# Designing a minibinder against PhoU

The target is the phosphate-specific transport system accessory protein PhoU from Eubacteriales.

Target sequence: MMRGNYTRELDEVSLRIQNMGTQIGEAVEKTRIALENVDAKAARELIDGDEVFDQMNLEIEQECLNMVVLQAPVAGDWRRLASIMRMVADLERIADHCSDIAEYIIKLSQGDKVKLPVNFDNMFRLVIKMLDATVKAFIDLDTDAALKAAGKDDIQDDYFETTVEELVSLMREDPAHISQYVDYLMIAKYLERMSDHTTNLAEWIAYIAKGELTNVQ

Starting binder sequence: MTKEEILKILYALKDFFQEGYENGTGEETLNKAADFLEALGSTDEPFVHLSQIVNVFKDKLENSDLGEEEKKEAYRDAVDSLALAADVHIRKVQ

This is the structural model for those sequences.
């Protein structure tokens, strides 16, 4: 009887995580478009809208803690609830980085437009793909799918390294726009960090599903 | 209590729970936190809520038939959850 209520509430938390992941994927895509167009208005909307993801994080964390009080779950369940709270924190960090990139888009809108690095679209697309795959893996509790999605982080690392090399070359060839190329370097770093957060999601999924202790610090 | 006083205590509790997790002293940490929260006697929401969580964990662990190693791990999980709970309250109060 108590396990039935716990399972039902856990399913509700899982649906909220799925919704949060979907909205974050939309924010990442809006950030990609805003960068492509150097759209300061869209960037301001992304910054102003970022609070919703912090609120989603707090609400899910509060629900997990209220489940402890109201459902008095067994000790094994405490680890699962804590892991969910940590997963939601990693999700919120991905969203926060959209706001970080948007601040650079505003800076870029104030200067000369320079060509975007060739792999930026691929980097954004990979974040969305990894995010979607890890959220689905969480819903299905599919550790193999989670680890497979996390393995794609190597591809993002390659995109990042290639992009750094491209930007260094552009700085040498076009020193008048070094400020813009440095801004692009920061954007590339935030994209790489977003992928790192999706690998943390996969580790928490594996921890929940197999009972393996993952030390995420 | 004032907002500033609440935050100071919440940060101290978060650090205390994290220390218990890191050092593997979850049982001692949980028991001391329970004593502290009872002595504090605060009716402010963060401390009422933390007290409720502490009491759930203590009741379950004191009445469990877990083996010694599993029980030690469960105490560690309990203080980890409490560190997270303290952090949630810090963010809500700020």
């Amino acid at each position: 009887m108590m396990r039935g209520n716990y399972t039902r509430e856990l399913d509700e938390v899982s649906l909220r995580i799925q919704n949060m992941g979907t909205q974050i994927g939309e924010a990442v895509e809006k950030t990609r478009i805003a960068l492509e167009n150097v759209d300061a208005k869209a960037a301001r909307e992304l910054i102003d809208g970022d609070e919703v993801f912090d609120q989603m994080n707090l609400e899910i964390e509060q629900e997990c803690l209220n489940m402890v009080v109201l459902q008095a779950p067994v000790a094994g369940d405490w680890r699962r609830l804590a892991s969910i709270m940590r997963m939601v924190a990693d999700l919120e960090r991905i969203a926060d980085h959209c706001s970080d990139i948007a601040e650079y888009i505003i800076k870029l809108s104030q200067g000369d437009k320079v060509k975007l690095p060739v792999n930026f679209d691929n980097m954004f697309r990979l974040v969305i793909k990894m995010l979607d795959a890890t959220v689905k893996a969480f819903i299905d509790l599919d550790t193999d799918a989670a680890l497979k999605a996390a393995g794609k982080d190597d591809i993002q690392d390659d995109y990042f390294e290639t992009t750094v090399e491209e930007l260094v070359s552009l700085m040498r060839e076009d020193p008048a726009h070094i400020s813009q190329y440095v801004d692009y370097l920061m954007i590339a770093k935030y994209l790489e960090r977003m992928s790192d957060h999706t690998t943390n999601l996969a580790e928490w999924i594996a921890y929940i599903a197999k009972g393996e202790l993952t030390n995420v610090q | 209590m004032t907002k500033e006083e609440i935050l100071k205590i919440l940060y101290a509790l978060k650090d205390f729970f994290q220390e218990g997790y890191e050092n593997g002293t979850g049982e001692e940490t949980l028991n001391k936190a329970a004593d502290f929260l009872e002595a504090l006697g605060s009716t402010d929401e963060p401390f009422v809520h933390l007290s409720q969580i502490v009491n759930v964990f203590k009741d379950k662990l004191e009445n469990s038939d877990l083996g010694e190693e599993e029980k030690k791990e469960a105490y560690r999980d309990a203080v980890d959850s409490l560190a997270l709970a303290a952090d949630v309250h810090i963010r809500k109060v700020q």

Every structure and binding outcome here is predicted by computation, and none has been measured in an experiment.

## Round 1: H49→I

Binder H49, on helix 3, rests against target L65 and hydrogen-bonds to N66. What happens if it becomes isoleucine?

Predicted binding is weaker, so the starting design remains the reference, the best design so far. No reliable pose emerges, but isoleucine's side chain cannot hydrogen-bond, which may explain the loss.

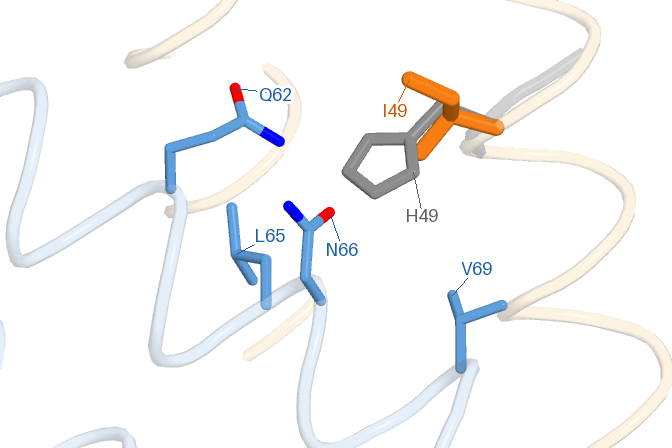
H49→I laid onto the earlier pose, with the old side chain gray, the new one orange and target Q62, L65, N66 and V69 blue. Dashes in these pictures mark polar contacts in a single prediction; a bond that most other predictions lack is treated as absent in the text.

## Round 2: L84→M

On binder helix 4, L84 sits against target A82 and M85. How does methionine fare there?

The mutation is predicted to be harmful and is dropped. The binder's placement is uncertain; perhaps branched leucine fits this patch better than a flexible chain.

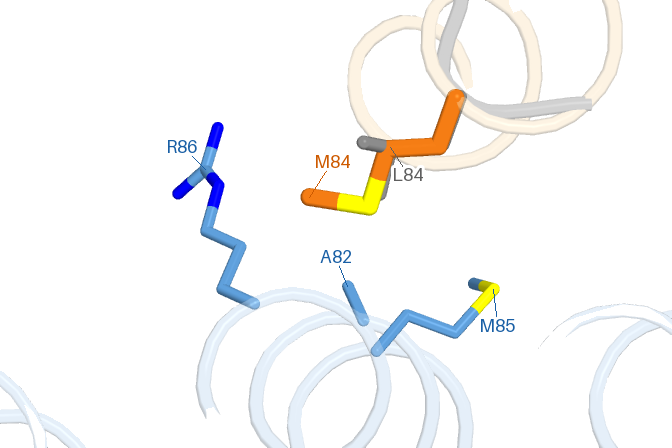
L84→M beside target A82, M85 and R86.

## Round 3: L84→F

What if binder L84 instead presents a phenylalanine ring to target A82 and M85?

This is predicted to destabilize the complex, and leucine stays. There is no dependable pose to inspect, but hydrophobicity alone seems insufficient here.

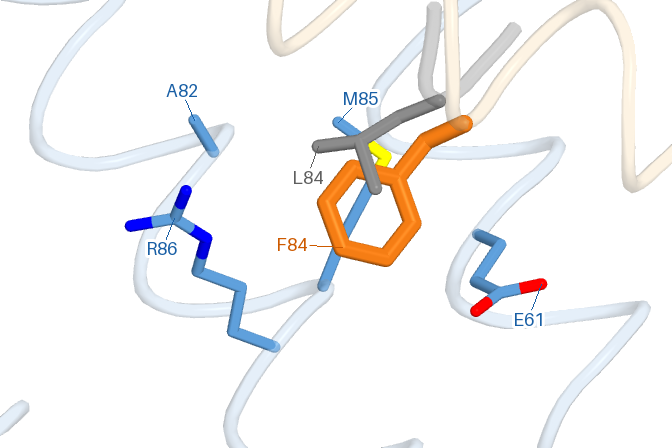
L84→F with target E61, A82, M85 and R86.

## Round 4: A78→M

Binder A78, on helix 4, touches target W78. What does the longer side chain of methionine do?

It weakens predicted binding and is discarded. The complex cannot be modelled with confidence, so crowding against the tryptophan is only a possible cause.

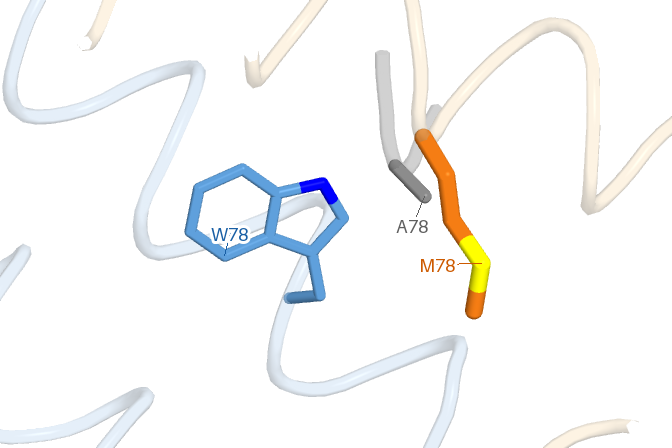
A78→M next to target W78.

## Round 5: R91→I

Binder R91, on helix 4, contacts target L58 and forms a salt bridge with E61. What follows from a mutation to isoleucine?

The change is predicted to be harmful, so arginine remains. No trustworthy pose results, though removing the charge that pairs with target E61 is a plausible cost.

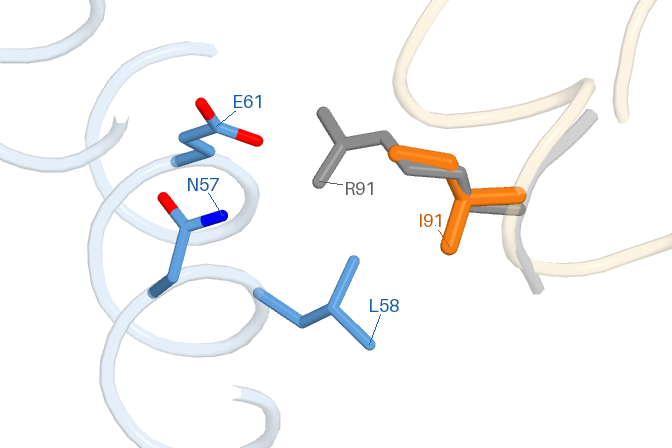
R91→I near target N57, L58 and E61.

## Round 6: H49→Y

Return to binder H49, which touches target L65 and hydrogen-bonds to N66. How does tyrosine compare?

It is predicted to be harmless but no improvement, and the reference stands. Y49 hydrogen-bonds to target Q62 and N66, including the N66 backbone, and lies against L65, N66 and V69. Together with the isoleucine result, this suggests that a ring able to hydrogen-bond suits the site.

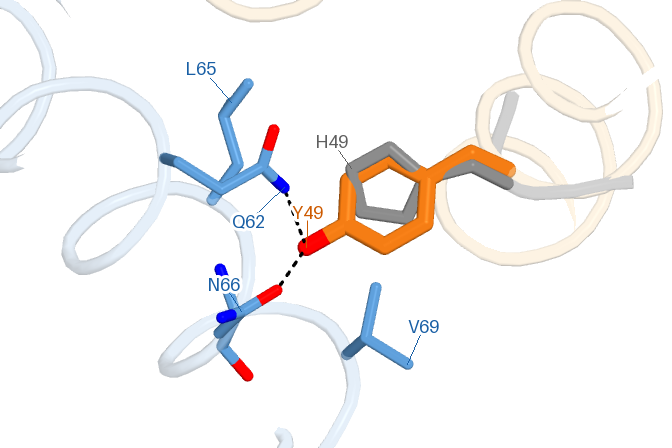
H49→Y among target Q62, L65, N66 and V69.

## Round 7: F57→M

Binder F57, on helix 3, presses against target V68 and W78. What comes of exchanging its ring for methionine?

Predicted binding is far stronger, and this design becomes the reference. M57 touches the same residues, while binder R91 loses contact with target L58. These contacts do not explain the gain; a flexible chain may simply settle more easily in this version of the interface.

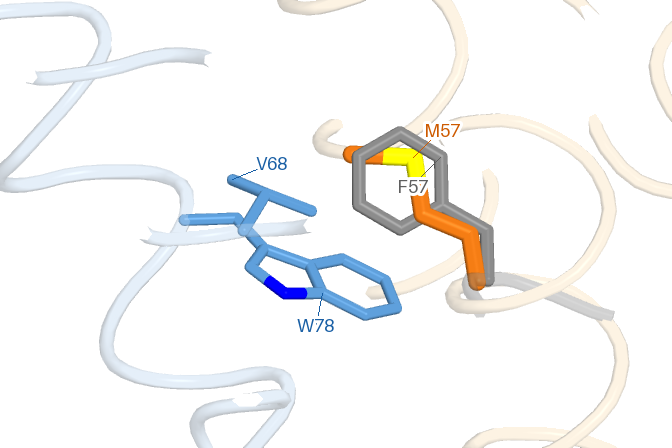
F57→M with target V68 and W78.

## Round 8: S81→G

Binder S81, on helix 4, only grazes target L65, W78 and A82. Does removing its side chain, by mutation to glycine, matter?

The mutation is predicted to be very harmful and is not kept. No convincing pose is found. Glycine may loosen the helix or leave more empty space against this hydrophobic surface.

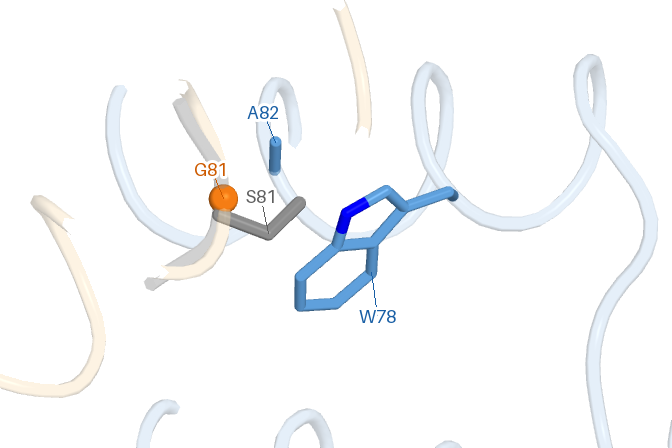
S81→G facing target W78 and A82.

## Round 9: D80→N

Binder D80, on helix 4, makes a salt bridge with target R86. What happens with asparagine, similar in shape but neutral?

The complex is predicted to be less stable, so aspartate stays. N80 loses the bridge and merely brushes target A82, suggesting that the charge is what counts.

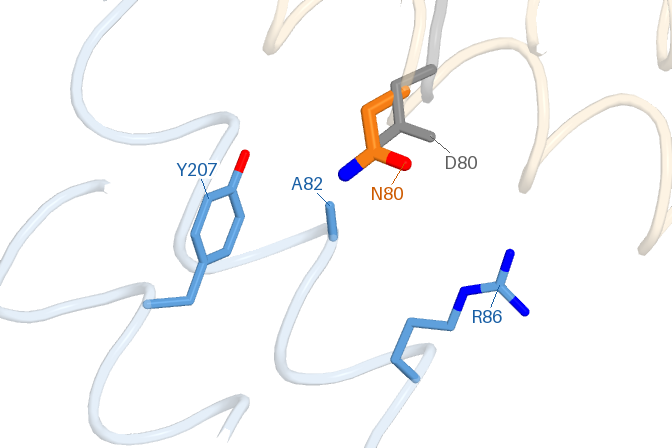
D80→N near target A82, R86 and Y207.

## Round 10: K92→A

Near the end of binder helix 4, K92 lies against target L58 and Q62 in the reference. What does shortening it to alanine do?

Predicted binding is much weaker, and lysine is retained. A92 still touches target L58 but no longer reaches Q62, so lysine's length and polar tip probably help hold this end of the helix.

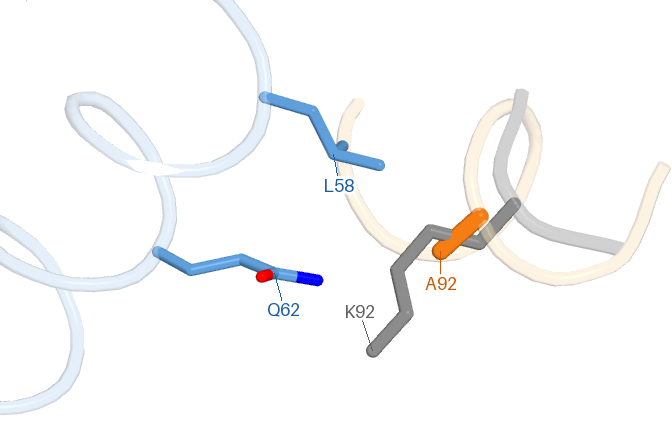
K92→A beside target L58 and Q62.

## Round 11: K60→F

Binder K60, on helix 3, contacts target A72 and W78 and hydrogen-bonds to the A72 backbone. How does phenylalanine do in its place?

It is predicted to destabilize the complex and is set aside. F60 meets target V74, A75 and W78 but leaves A72, and binder I53 loses contact with target L65. The rigid ring may shift how helix 3 sits.

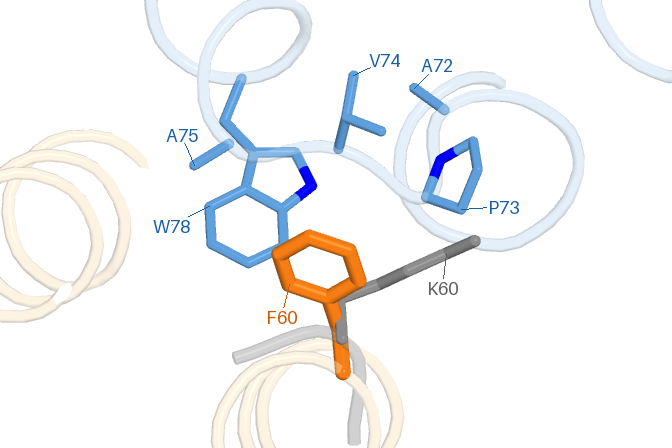
K60→F with target A72, V74, A75 and W78.

## Round 12: T43→D

Binder T43 lies in a loop and has no lasting contact with the target. What should we expect from aspartate?

The mutation is predicted to be helpful and joins M57 in the reference. D43 has no stable target contact either, so contacts cannot account for the result. An effect on loop shape or overall charge is conceivable.

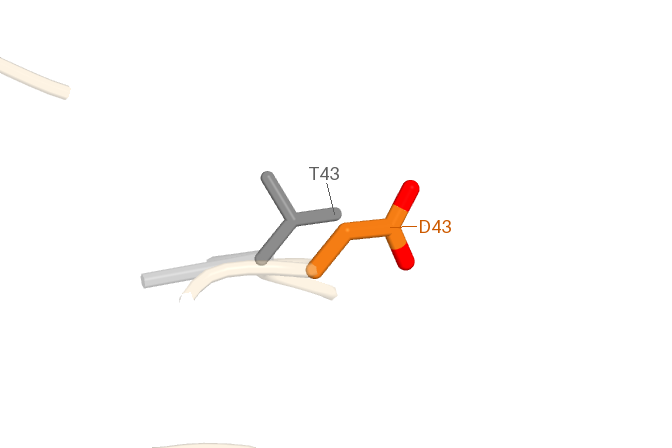
T43→D, with no target residue near enough to draw.

## Round 13: S81→F

Binder S81 still only skims target L65, W78 and A82. What happens when it becomes phenylalanine?

This is predicted to stabilize the complex greatly, and F81 enters the reference. The ring nestles among target L65, V68, L81, A82 and M85. It appears to fill a hydrophobic hollow that serine leaves mostly vacant and glycine would leave emptier still.

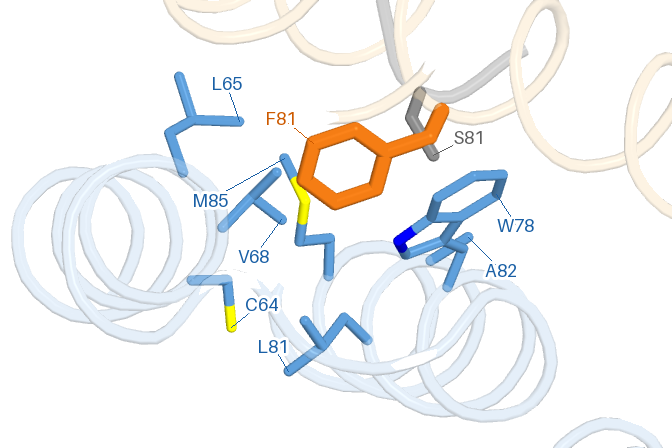
S81→F among target L65, V68, W78, L81, A82 and M85.

## Round 14: M57→F

Binder M57 now rests on target W78. What does restoring the original phenylalanine do?

Predicted binding is about the same, so methionine stays. F57 touches target V68 and W78, and binder I53 also gains contact with V68. Methionine's earlier advantage seems to depend on its surroundings, perhaps fading once binder F81 anchors the same patch.

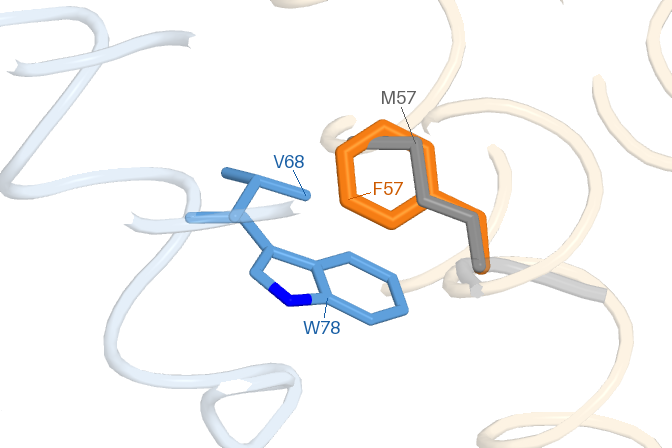
M57→F beside target V68 and W78.

## Round 15: L84→Y

In the reference, binder L84 contacts target A82, M85 and R86. What about tyrosine, a ring with a hydroxyl group?

The mutation is predicted to be harmful, and leucine remains. Y84 hydrogen-bonds to target E61 and the M85 backbone and touches E61, M85 and R86, but gives up A82. Since methionine and phenylalanine also fare worse, leucine's compact shape probably matters more than added bonds.

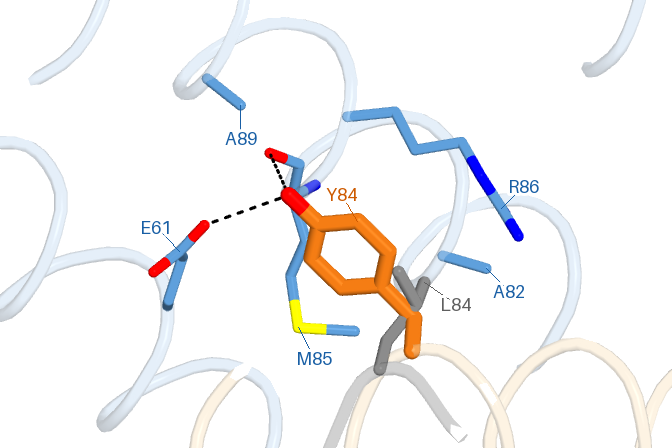
L84→Y with target E61, A82, M85, R86 and A89.

## Round 16: K60→M

Binder K60 still lies along target A72 and W78, hydrogen-bonded to the A72 backbone. What changes with uncharged methionine?

The swap is predicted to be harmless, without a gain, so the reference keeps lysine. M60 contacts target V74 and W78 and lacks the hydrogen bond. A slender chain against W78 may be the main need, although the comparison with phenylalanine comes from an earlier reference.

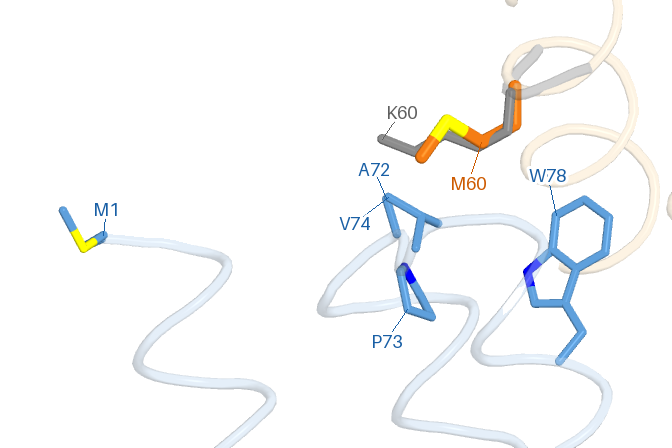
K60→M near target A72, P73, V74 and W78.

## Round 17: Q52→K

Binder Q52, on helix 3, leans on target V69. Does lysine's positive charge make a difference?

Predicted binding hardly moves, and glutamine stays. K52 keeps the contact with target V69, which binder I53 now touches too. The hydrocarbon stem of either side chain presumably serves.

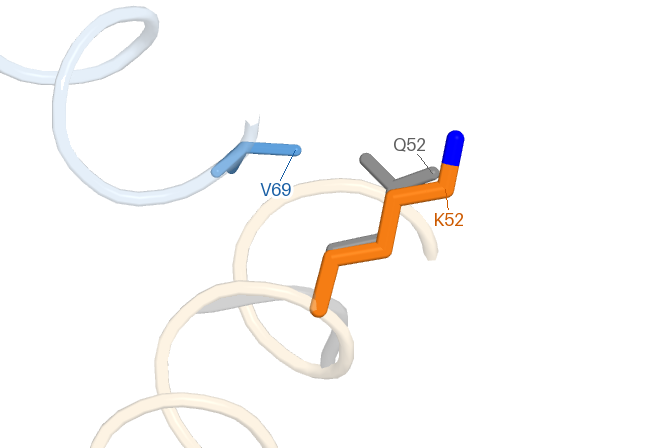
Q52→K next to target V69.

## Round 18: D77→E

Binder D77, on helix 4, sits against target R79 in a salt bridge. What does glutamate, one carbon longer, bring?

The predicted effect is neutral, leaving the reference unchanged. E77 keeps both the contact and the bridge, while binder E73 loses its own bridge to target R79. The longer acid may displace its neighbor at little net cost.

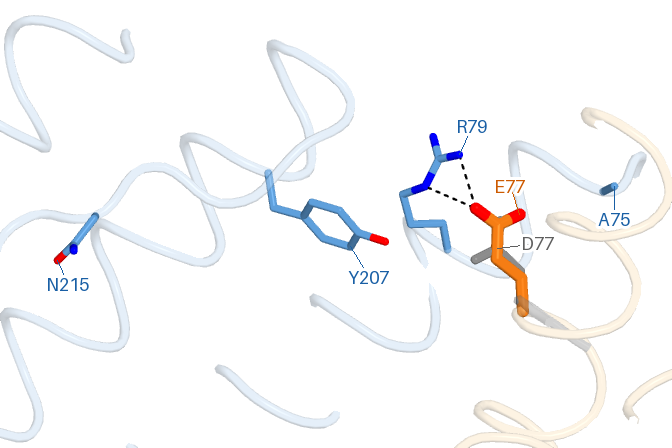
D77→E with target A75, R79, Y207 and N215.

## The design with T43→D, F57→M and S81→F

The best design overall is the reference from round 13, which carries these three mutations. Its predicted binding is far stronger than that of the starting design, and its interface is modelled with confidence.

Final binder sequence: MTKEEILKILYALKDFFQEGYENGTGEETLNKAADFLEALGSDDEPFVHLSQIVNVMKDKLENSDLGEEEKKEAYRDAVDFLALAADVHIRKVQ

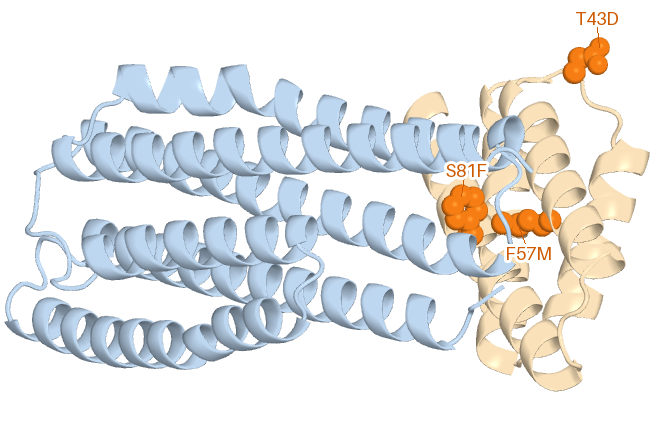
The whole final complex, with the target pale blue, the binder pale orange and the side chains from T43→D, F57→M and S81→F as orange spheres.

## What does PhoU want from a binder?

The predictions favor a hydrophobic center, presented by binder helices 3 and 4 to target L65, V68, W78, L81, A82 and M85. On the binder, that means phenylalanine at 81, leucine at 84 and a small alanine at 78. Position 57 takes methionine, or equally phenylalanine in the final design, and position 60 suits a long, flexible chain.

Around this center, they favor polar partners: a hydrogen-bonding ring at binder 49 for target N66, acids at binder 77 and 80 for target R79 and R86, arginine at binder 91 for target E61, and lysine at binder 92 for target Q62. Aspartate at binder loop position 43 is also favored, for reasons that remain unclear.

They argue against glycine at binder 81, methionine or an aromatic ring at 84, methionine at 78 and phenylalanine at 60. They also disfavor neutralizing 80 or putting a shorter, nonpolar side chain at 49, 91 or 92. Extra hydrogen bonds alone do not ensure stronger predicted binding, as the tyrosines at binder 49 and 84 show.